The starting design is an antibody Fv modelled against a bacterial DUF1572 domain-containing protein. Its heavy chain lies across the target's helices and N-terminal loop, while its light chain reaches toward the C-terminal region.

Target: MNTQYSTPLPNDLIAVWISVFERQKAFGEHAFNQLSDEQFFAILAPGLNSCAIIANHLAGNMTSRFTDFLTTDGEKPDRDRDREFDPPASHTPEERAKIMQRWEQGWGVLMGTLNGLTIDDIGKTVTIRSVPHPVHAAVARQLDHYSFHIGQINIIARQLVGTDNWQWFTLAPGGTKAFNAKLMGG

Starting design: VH: EVKLVESGGGLVQPGGSLRLACATSGFAFDYYAYSWVRQPPGKALEWLGFIRNRAYGYTTEYSASVKGRFTISRDNSQSSLYLQMNTLRAEDSATYYCARDQFFGRGGLDYWGQGTLVTVSA VL: DIVMTQSPSSLAVSAGEKVTMNCKSSQSLVDSENGNSLLAWYQQKPGQSPKLLIYWAPIRQSGVPDRFTGSGSGTDFALTISSVQAEDLAVYYCKQSLSLPTFGGGTKLEIK

Structure prediction before any mutation:
């Protein structure tokens, strides 16, 4: 019984995929927007990835998987995946802006690809590292993969910001019963 | 650099029509929803409507003040947003802004164009 | 429609002073999905386009100085500037996005 203004629900498979990727992008950006530049680059412990590293990795992955999606392998020969995990050489606002530009470009490639798909494309075969996938399986693979990294971003960011200052994108733990009572009983 | 640039404003007579454009660059246009907002000289901001992306069927919503007279459209291939204004009246005189919506319309308007002036007078 | 009422309509303060301005909605702005209040604050300097300062009530947009603080939930919201600077001369607008978005009437801040 939702009384917010009427938003249509996604009503086909490709629209559902787009809505989930949109939520992933928004969820990651909600976390980033709460971070100072120092926190964006912070590595919590040796061997872990910063939000900056994960953002750069996702950008490289999206660009690789979704450029010429139907016609070329999902692992492009010019992708340097190992370098995606290198800590940035500088921790400046300018370097953060460069990473976020690549992030935006990667999402642009992904969304442009999905917007161009039709239902007739769903069963076509693409390859990732020469392993064949039907289109729907290749997309599901990336839905799973990016949710994993968005979760990492949110945990890292929440630890850096601290729980007293954290603004939740989803319903905060411990508030569910009161929230449900308000929606369902008034 | 995120950029939105309005164009198409000008002088128009009452009852006339005008089409505004909003050219965008520097971000993943297809991902976002977009709003039009106006501001009569010396007055408050007024939200006019928005258009959703493909996931939501490119559906639109309008304020009561312009519903039925104004139409928002988008062209993803040109990264552009449009406002068709029909049956214009003096009270439609304002600076018109396009803006990018955060969180599919549930957040703020995080980037704005510079605005384009529309003057409706005899 | 959700009506947004801002107060005061204008005020003047000296640089360095703390300023609080208020925004009240005609109904709760709490989002049914995540529990956040869908309230944003915008700054419009003379001759310029509006700039987003705050979204979802307390969350500062990236690049906004920490002297700007949003607070409140439900129906009652405030924007506080802890130490006003000369460049903060502007009109400030709140906006709800729980339903079809509506702006408040604005609060004009002058620096003396």
């Amino acid at each position: 019984m939702n009384t917010q203004y009427s938003t249509p629900l996604p009503n086909d498979l490709i629209a559902v995929w787009i809505s989930v990727f949109e939520r992933q992008k928004a969820f990651g950006e909600h976390a980033f927007n709460q971070l100072s530049d120092e926190q964006f680059f912070a590595i919590l412990a040796p061997g872990l990835n910063s939000c900056a590293i994960i953002a750069n990795h996702l950008a490289g992955n999206m660009t690789s998987r979704f450029t010429d999606f139907l016609t070329t392998d999902g692992e492009k020969p010019d992708r340097d995946r190992d370098r995606e995990f290198d800590p940035p050489a500088s921790h400046t606002p300018e370097e953060r802006a460069k990473i976020m530009q690549r992030w935006e470009q990667g999402w642009g490639v992904l969304m442009g690809t999905l917007n161009g798909l039709t239902i007739d494309d769903i069963g076509k075969t693409v390859t990732i590292r020469s392993v064949p996938h039907p289109v729907h399986a290749a997309v599901a693979r990336q839905l799973d993969h990016y949710s994993f990294h968005i979760g990492q971003i949110n945990i890292i960011a929440r630890q850096l910001v601290g729980t007293d200052n954290w603004q939740w994108f989803t319903l905060a733990p411990g508030g569910t019963k009161a929230f449900n009572a308000k929606l369902m009983g008034g | 650099e995120v950029k939105l640039v309005e164009s198409g404003g000008g002088l128009v007579q009452p009852g006339g029509s005008l089409r505004l454009a909003c050219a965008t660059s520097g971000f993943a246009f297809d991902y976002y929803a977009y709003s039009w907002v106006r501001q009569p000289p010396g007055k408050a901001l007024e939200w006019l409507g928005f258009i959703r992306n493909r996931a939501y069927g490119y559906t639109t919503e309008y304020s009561a003040s312009v519903k039925g007279r104004f139409t928002i459209s988008r062209d993803n291939s040109q990264s552009s947003l449009y406002l068709q204004m029909n049956t214009l009246r003096a009270e439609d005189s304002a600076t018109y802004y396009c803006a990018r919506d955060q969180f599919f319309g549930r957040g703020g308007l995080d980037y704005w164009g510079q605005g384009t002036l529309v003057t409706v007078s005899a | 429609d959700i009506v947004m009422t801002q107060s005061p309509s204008s005020l003047a303060v000296s640089a360095g002073e703390k300023v609080t301005m208020n925004c009240k909605s005609s109904q709760s702005l709490v989002d049914s999905e995540n529990g956040n209040s869908l309230l944003a604050w915008y700054q419009q300097k003379p001759g310029q386009s509006p700039k987003l300062l705050i979204y979802w009530a307390p969350i500062r947009q990236s690049g906004v100085p920490d002297r700007f603080t949003g607070s409140g939930s439900g129906t009652d919201f405030a924007l506080t500037i802890s130490s006003v600077q000369a460049e903060d001369l502007a009109v400030y607008y709140c906006k709800q996005s729980l339903s079809l978005p509506t702006f408040g009437g604005g609060t004009k801040l002058e620096i003396k």

Numbering runs sequentially along each chain. Binder residues are labelled heavy or light. Every structure and binding outcome here is computed, not measured.

## Variant 1

Q: Heavy Y31 hydrogen-bonds to target E22's backbone and packs against target K25 and M111, while heavy Y56 rests on target T7, P8 and P10. What is the outcome of heavy Y to T at position 31 and Y to E at 56?

A: Predicted binding is greatly impaired, and the start remains the running best. No reliable pose emerges. Both replacements remove aromatic packing surface, so either could be responsible.

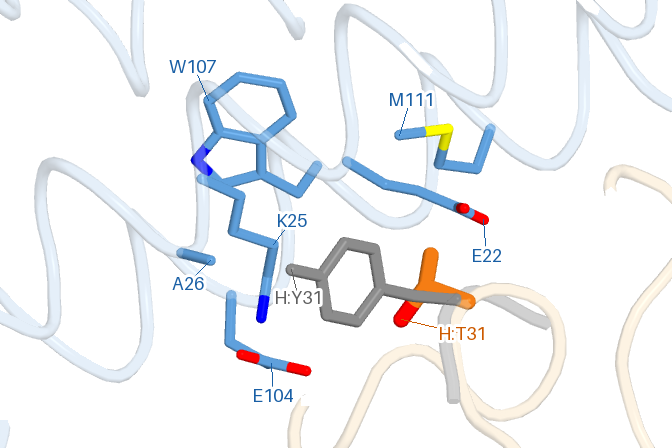
Heavy Y to T at 31 near target E22, K25 and M111, with the old side chain gray, the new orange and the target blue. Throughout, dashed lines are the polar contacts of just the one model drawn; only those that persist from model to model count as bonds in the text.

## Variant 2

Q: Heavy N53 hydrogen-bonds to target E22, and heavy R106 has no lasting contact. How do heavy N to T at position 53 and R to F at 106 alter the interaction?

A: The modelled interaction is enhanced, and both carry forward. Heavy T53 keeps the bond and adds packing against target E22, perhaps through its methyl group. Heavy F106 only grazes target T7, but the two effects cannot be separated.

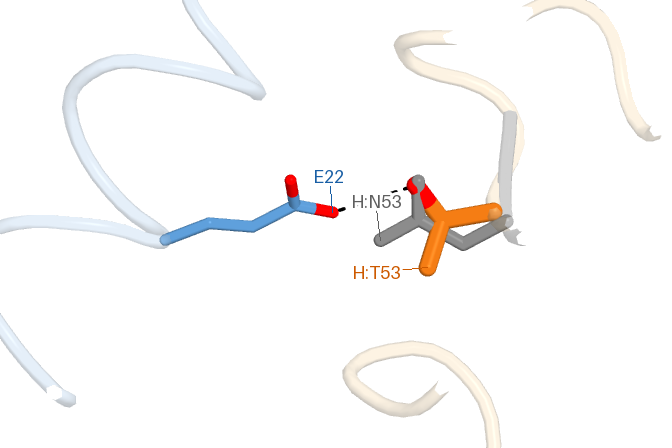
Heavy N to T at 53 beside target E22.

## Variant 3

Q: Heavy D30 hydrogen-bonds to target N115, heavy Y56 packs on target T7 and P10, light D31 grazes target F179, and light S32 meets target L183. With heavy D to N at position 30 and Y to R at 56, plus light D to Y at 31 and S to P at 32, does the binder hold differently?

A: Yes, it is predicted to hold better, and this becomes the running best. Heavy R56 bonds to target P8's backbone, heavy N30 loses its hydrogen bond, and the light contacts persist. Arginine's long reach may help, though no replacement is isolated.

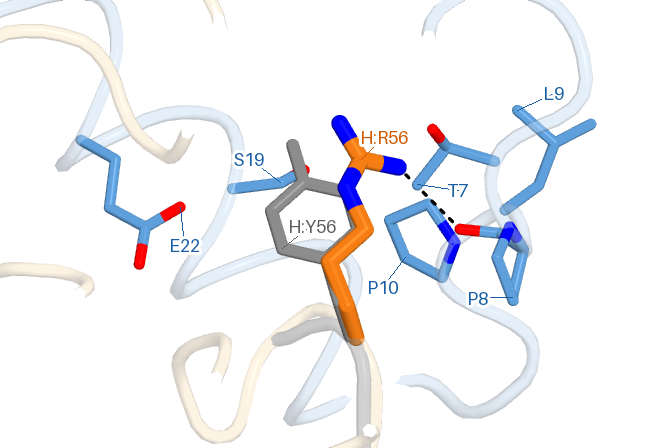
Heavy Y to R at 56 near target T7, P8 and P10.

## Variant 4

Q: Heavy F27 packs on target E104, light L98 brushes target Y5, and light L100 has no stable contact. What is the effect of heavy F to Y at position 27 and light L to F at 98 and 100?

A: Negative, by prediction, so none is kept. Heavy Y27 retains its contact, and the new light rings pack on target M1, N2 and T3. The added contacts do not explain the decline.

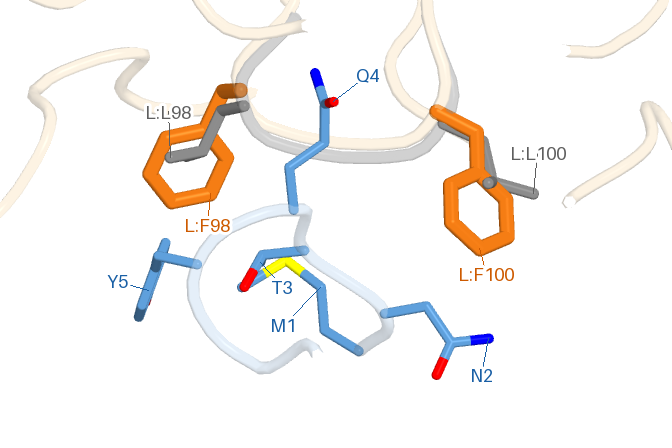
Light L to F at 98 and 100 near target M1, N2 and T3.

## Variant 5

Q: Heavy F104 packs on target E22, heavy F106 grazes target T7, and light L100 lacks a steady partner. Do heavy F to R at position 104 and F to Q at 106, with light L to E at 100, hurt binding?

A: Yes, predicted binding suffers badly, and they are dropped. Heavy R104 gains a salt bridge to target E22 and bonds to target S19, while heavy Q106 meets target Y5. These gains may not repay the loss of two rings.

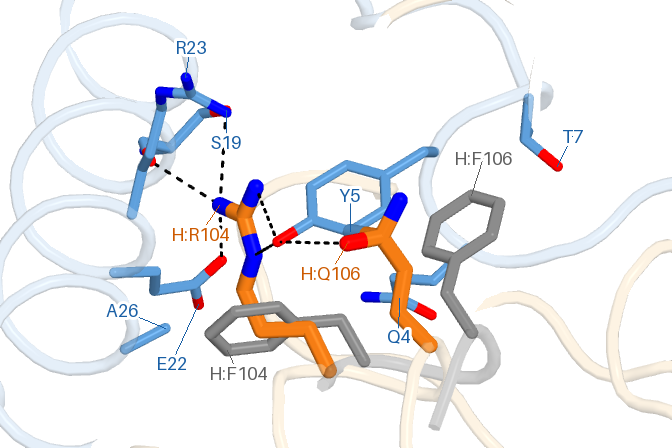
Heavy F to R at 104 and F to Q at 106 near target Y5, S19 and E22.

## Variant 6

Q: Heavy A28's backbone bonds to target E104, and heavy F104 packs on target E22. Heavy Y58 grazes target N115, as light P58 does target Q167. What follows from heavy A to P at position 28, Y to G at 58 and F to Y at 104, plus light P to A at 58?

A: Greatly impaired predicted binding, with no dependable pose, so the running best stands. Proline has no backbone NH to donate, which could break the bond to target E104.

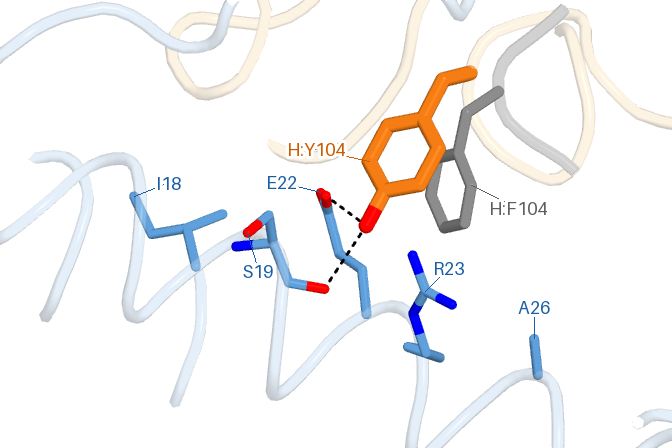
Heavy F to Y at 104 near target E22, R23 and A26.

## Variant 7

Q: Heavy T53 bonds to target E22, and heavy F103 packs on target A26. How do heavy T to E at position 53 and F to I at 103 alter the interaction?

A: The modelled interaction is sharply diminished, and neither stays. Heavy E53 puts a negative charge beside target E22, a likely repulsion, while heavy I103 scarcely reaches target A26.

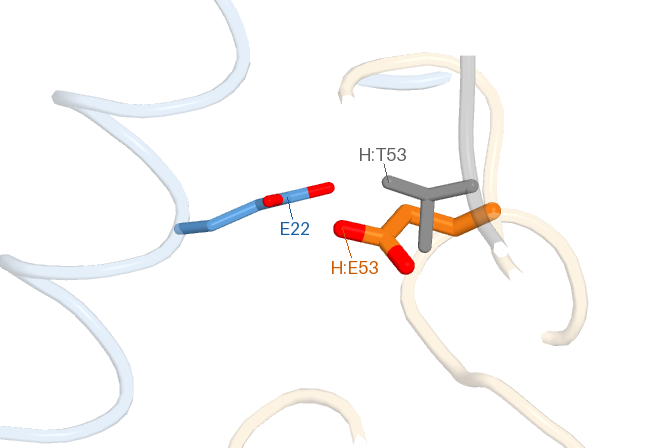
Heavy T to E at 53 beside target E22.

## Variant 8

Q: Heavy A55 sits against target I18 and S19. Light Y31 and S99 brush target F179 and T3, respectively. If we swap in heavy A to I at position 55, with light Y to F at 31 and S to L at 99, does the hold change?

A: Yes, the binder is predicted to lose much of its hold, so these are discarded. The pose is uncertain, but isoleucine may be too bulky against the helix.

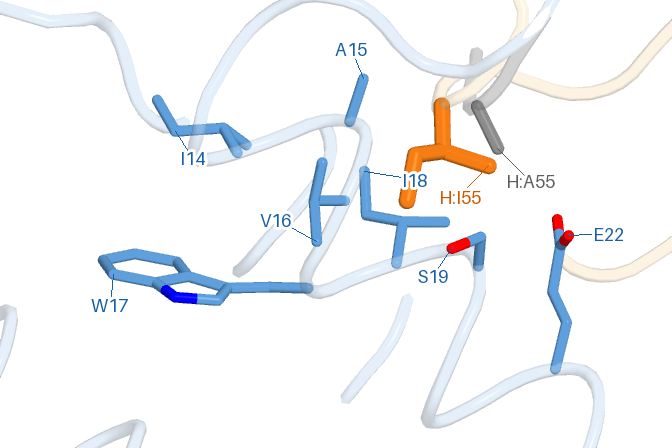
Heavy A to I at 55, laid onto the earlier design's pose, near target A15, I18 and S19.

## Variant 9

Q: Heavy F103 packs on target A26, heavy F104 on target E22, and light L98 skims target Y5. What is the effect of heavy F to P at position 103 and F to Y at 104, with light L to A at 98?

A: Positive, by prediction, giving a new running best. Heavy P103 now meets target E22, heavy Y104 packs on target R23, A26 and F169, and light A98 brushes the target's N-terminus. Proline may reshape CDR-H3 to seat the tyrosine. That tyrosine also appeared in variant 6, so its company seems to matter.

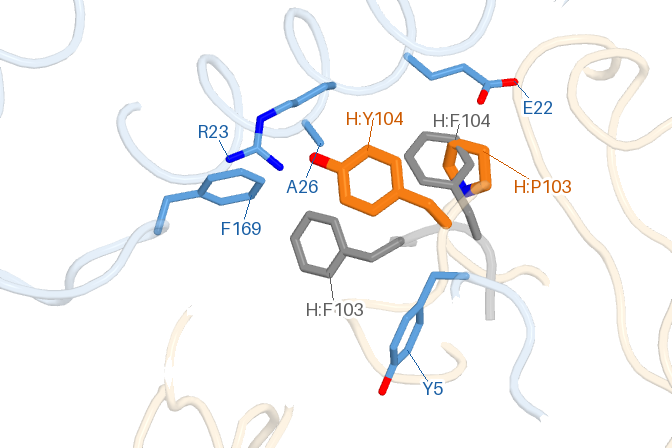
Heavy F to P at 103 and F to Y at 104 near target E22, R23, A26 and F169.

## Variant 10

Q: Heavy Y31 contacts target E22, K25 and M111. Heavy R54 forms a salt bridge with target D12 and bonds to the backbone of target L114, N115 and L117. Do heavy Y to G at position 31 and R to Y at 54 hurt binding?

A: Yes, severely in the prediction, and both are rejected. Heavy G31 has no steady contact. Heavy Y54 packs on target I14 and I18 but loses arginine's polar network, which packing probably cannot replace.

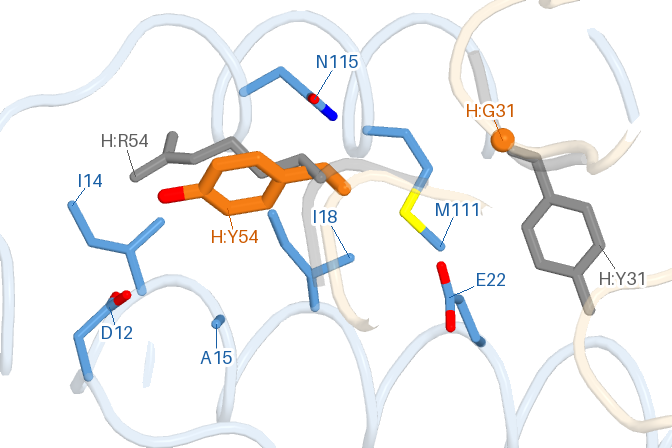
Heavy R to Y at 54 and Y to G at 31 near target D12, I18, E22 and N115.

## Variant 11

Q: Heavy F27 packs on target E104, and heavy G105 grazes target Y5. What is the outcome of heavy F to I at position 27 and G to S at 105?

A: Predicted binding is greatly impaired, leaving the running best in place. Neither new residue holds a contact, and heavy A28 and Y31 lose their hydrogen bonds. The ring may help position CDR-H1.

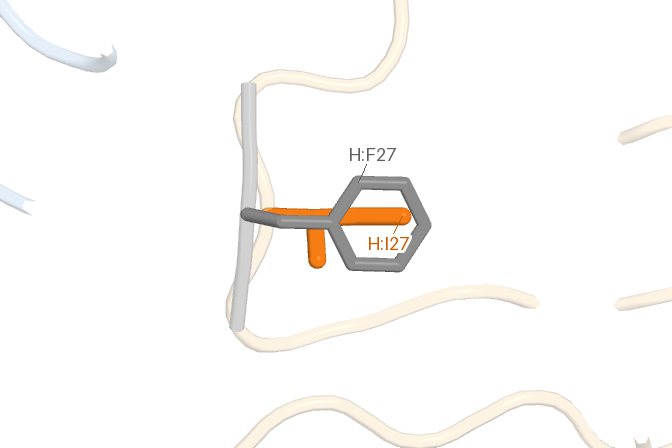
Heavy F to I at 27, with the old binder laid onto the new pose and no target residue close enough to draw.

## Variant 12

Q: Heavy Y58 brushes target N115, and light L38 packs on target Y5. How do heavy Y to D at position 58 and light L to Y at 38 alter the interaction?

A: The modelled interaction is much diminished, so neither is kept. The larger light residue might crowd target Y5, but without a trustworthy pose the cause is unclear.

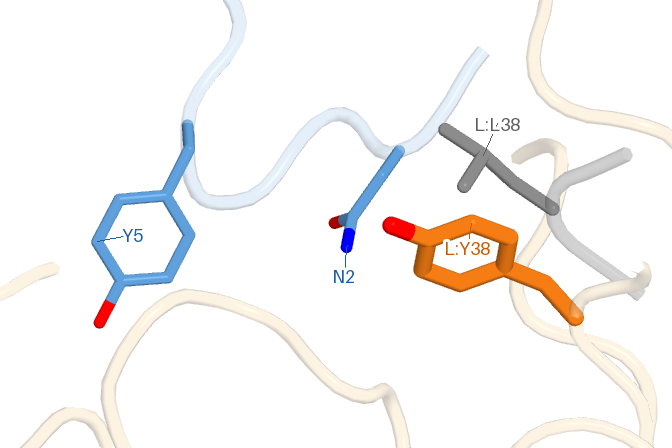
Light L to Y at 38 near target N2 and Y5.

## Variant 13

Q: Heavy A28, F50, T53 and A55 contact target E104, Q4, E22 and I18, respectively. With heavy A to M at position 28, F to M at 50, T to V at 53 and A to I at 55, does the hold change?

A: Yes, the predicted hold is far weaker, and all are dropped. No pose is dependable. Valine lacks the hydroxyl that can bond to target E22, and isoleucine may again crowd the helix.

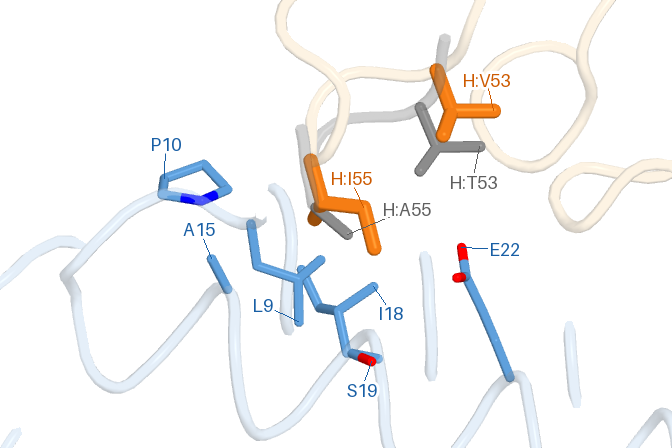
Heavy A to I at 55 and T to V at 53 near target I18, S19 and E22.

## Variant 14

Q: Heavy R54 pairs with target D12, heavy A55 meets target I18, heavy R56 bonds to target T7's backbone, and light S62 grazes target N33. What is the effect of heavy R to P at position 54, A to D at 55 and R to H at 56, plus light S to F at 62?

A: Negative, strongly so in the prediction, and none carries forward. The pose is unresolved. Proline cannot supply arginine's bonds, and aspartate likely suits the greasy target I18 poorly.

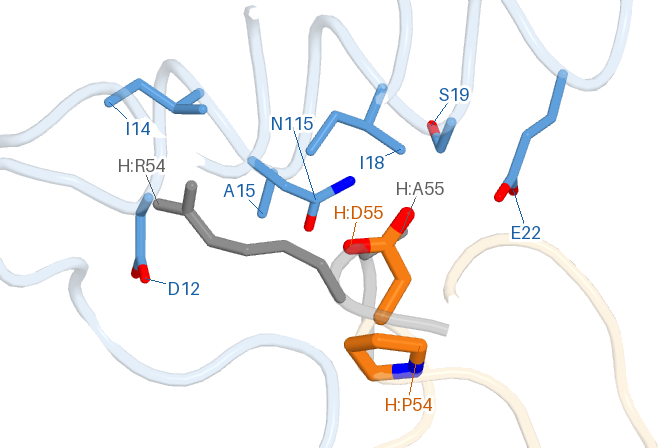
Heavy R to P at 54 and A to D at 55 near target D12, I18 and N115.

## Variant 15

Q: Heavy T53 bonds to target E22, and heavy Y104 packs on target R23, A26 and F169. Do heavy T to Y at position 53 and Y to D at 104 hurt binding?

A: Yes, predicted binding falls steeply, and the running best stands. Heavy Y53 still bonds to target E22, but heavy D104 trades the ring's packing for a backbone bond to target Y5. Heavy F27 and A28 also leave target E104, suggesting a shifted fit.

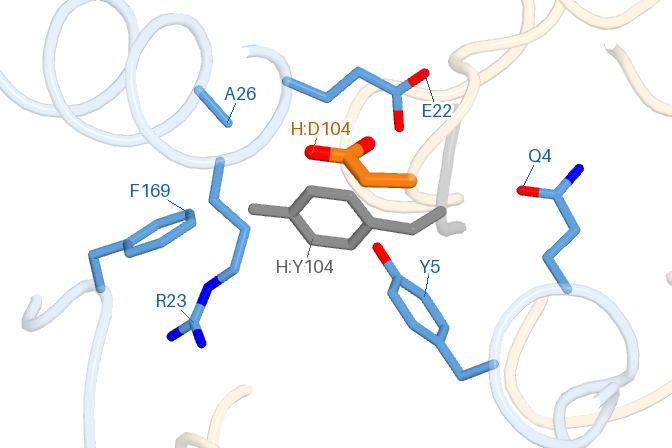
Heavy Y to D at 104 near target Y5, R23, A26 and F169.

## The resulting design

The overall best combines variants 2, 3 and 9. It is predicted to bind far better than the start, with a confidently modelled interface.

Final design: VH: EVKLVESGGGLVQPGGSLRLACATSGFAFNYYAYSWVRQPPGKALEWLGFIRTRARGYTTEYSASVKGRFTISRDNSQSSLYLQMNTLRAEDSATYYCARDQPYGFGGLDYWGQGTLVTVSA VL: DIVMTQSPSSLAVSAGEKVTMNCKSSQSLVYPENGNSLLAWYQQKPGQSPKLLIYWAPIRQSGVPDRFTGSGSGTDFALTISSVQAEDLAVYYCKQSASLPTFGGGTKLEIK

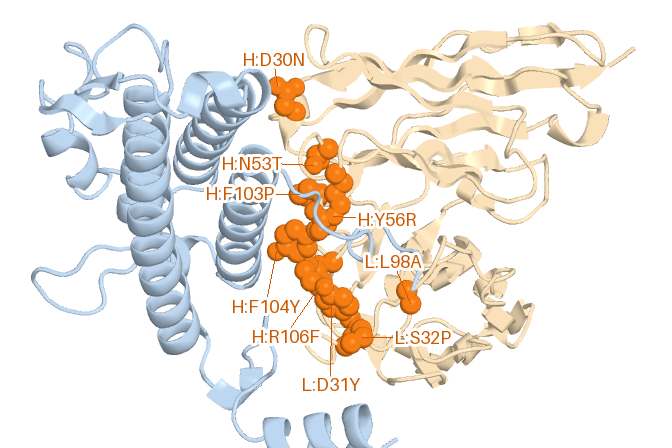
The whole final complex, with the target pale blue, the binder pale orange and side chains that differ from the start as orange spheres.

## What the target wants

Because replacements came in groups, these preferences are inferences. In CDR-H1, the predictions favor phenylalanine at heavy 27 and alanine at 28 against target E104, and tyrosine at 31 across target E22, K25 and M111.

In CDR-H2, they favor a small hydrogen-bonding threonine at heavy 53 beside target E22, arginine at 54 for target D12 and the backbone around N115, tiny alanine at 55, and arginine at 56 along the target's N-terminal loop. In CDR-H3, they favor proline at heavy 103 together with tyrosine at 104, covering target E22, R23, A26 and F169. Light Y31 and L38 pack on target Y5.

The predictions argue against negative charge beside target E22, bulk or charge at heavy 55, removing heavy R54, and giving up the rings at heavy 27, 31 or 104.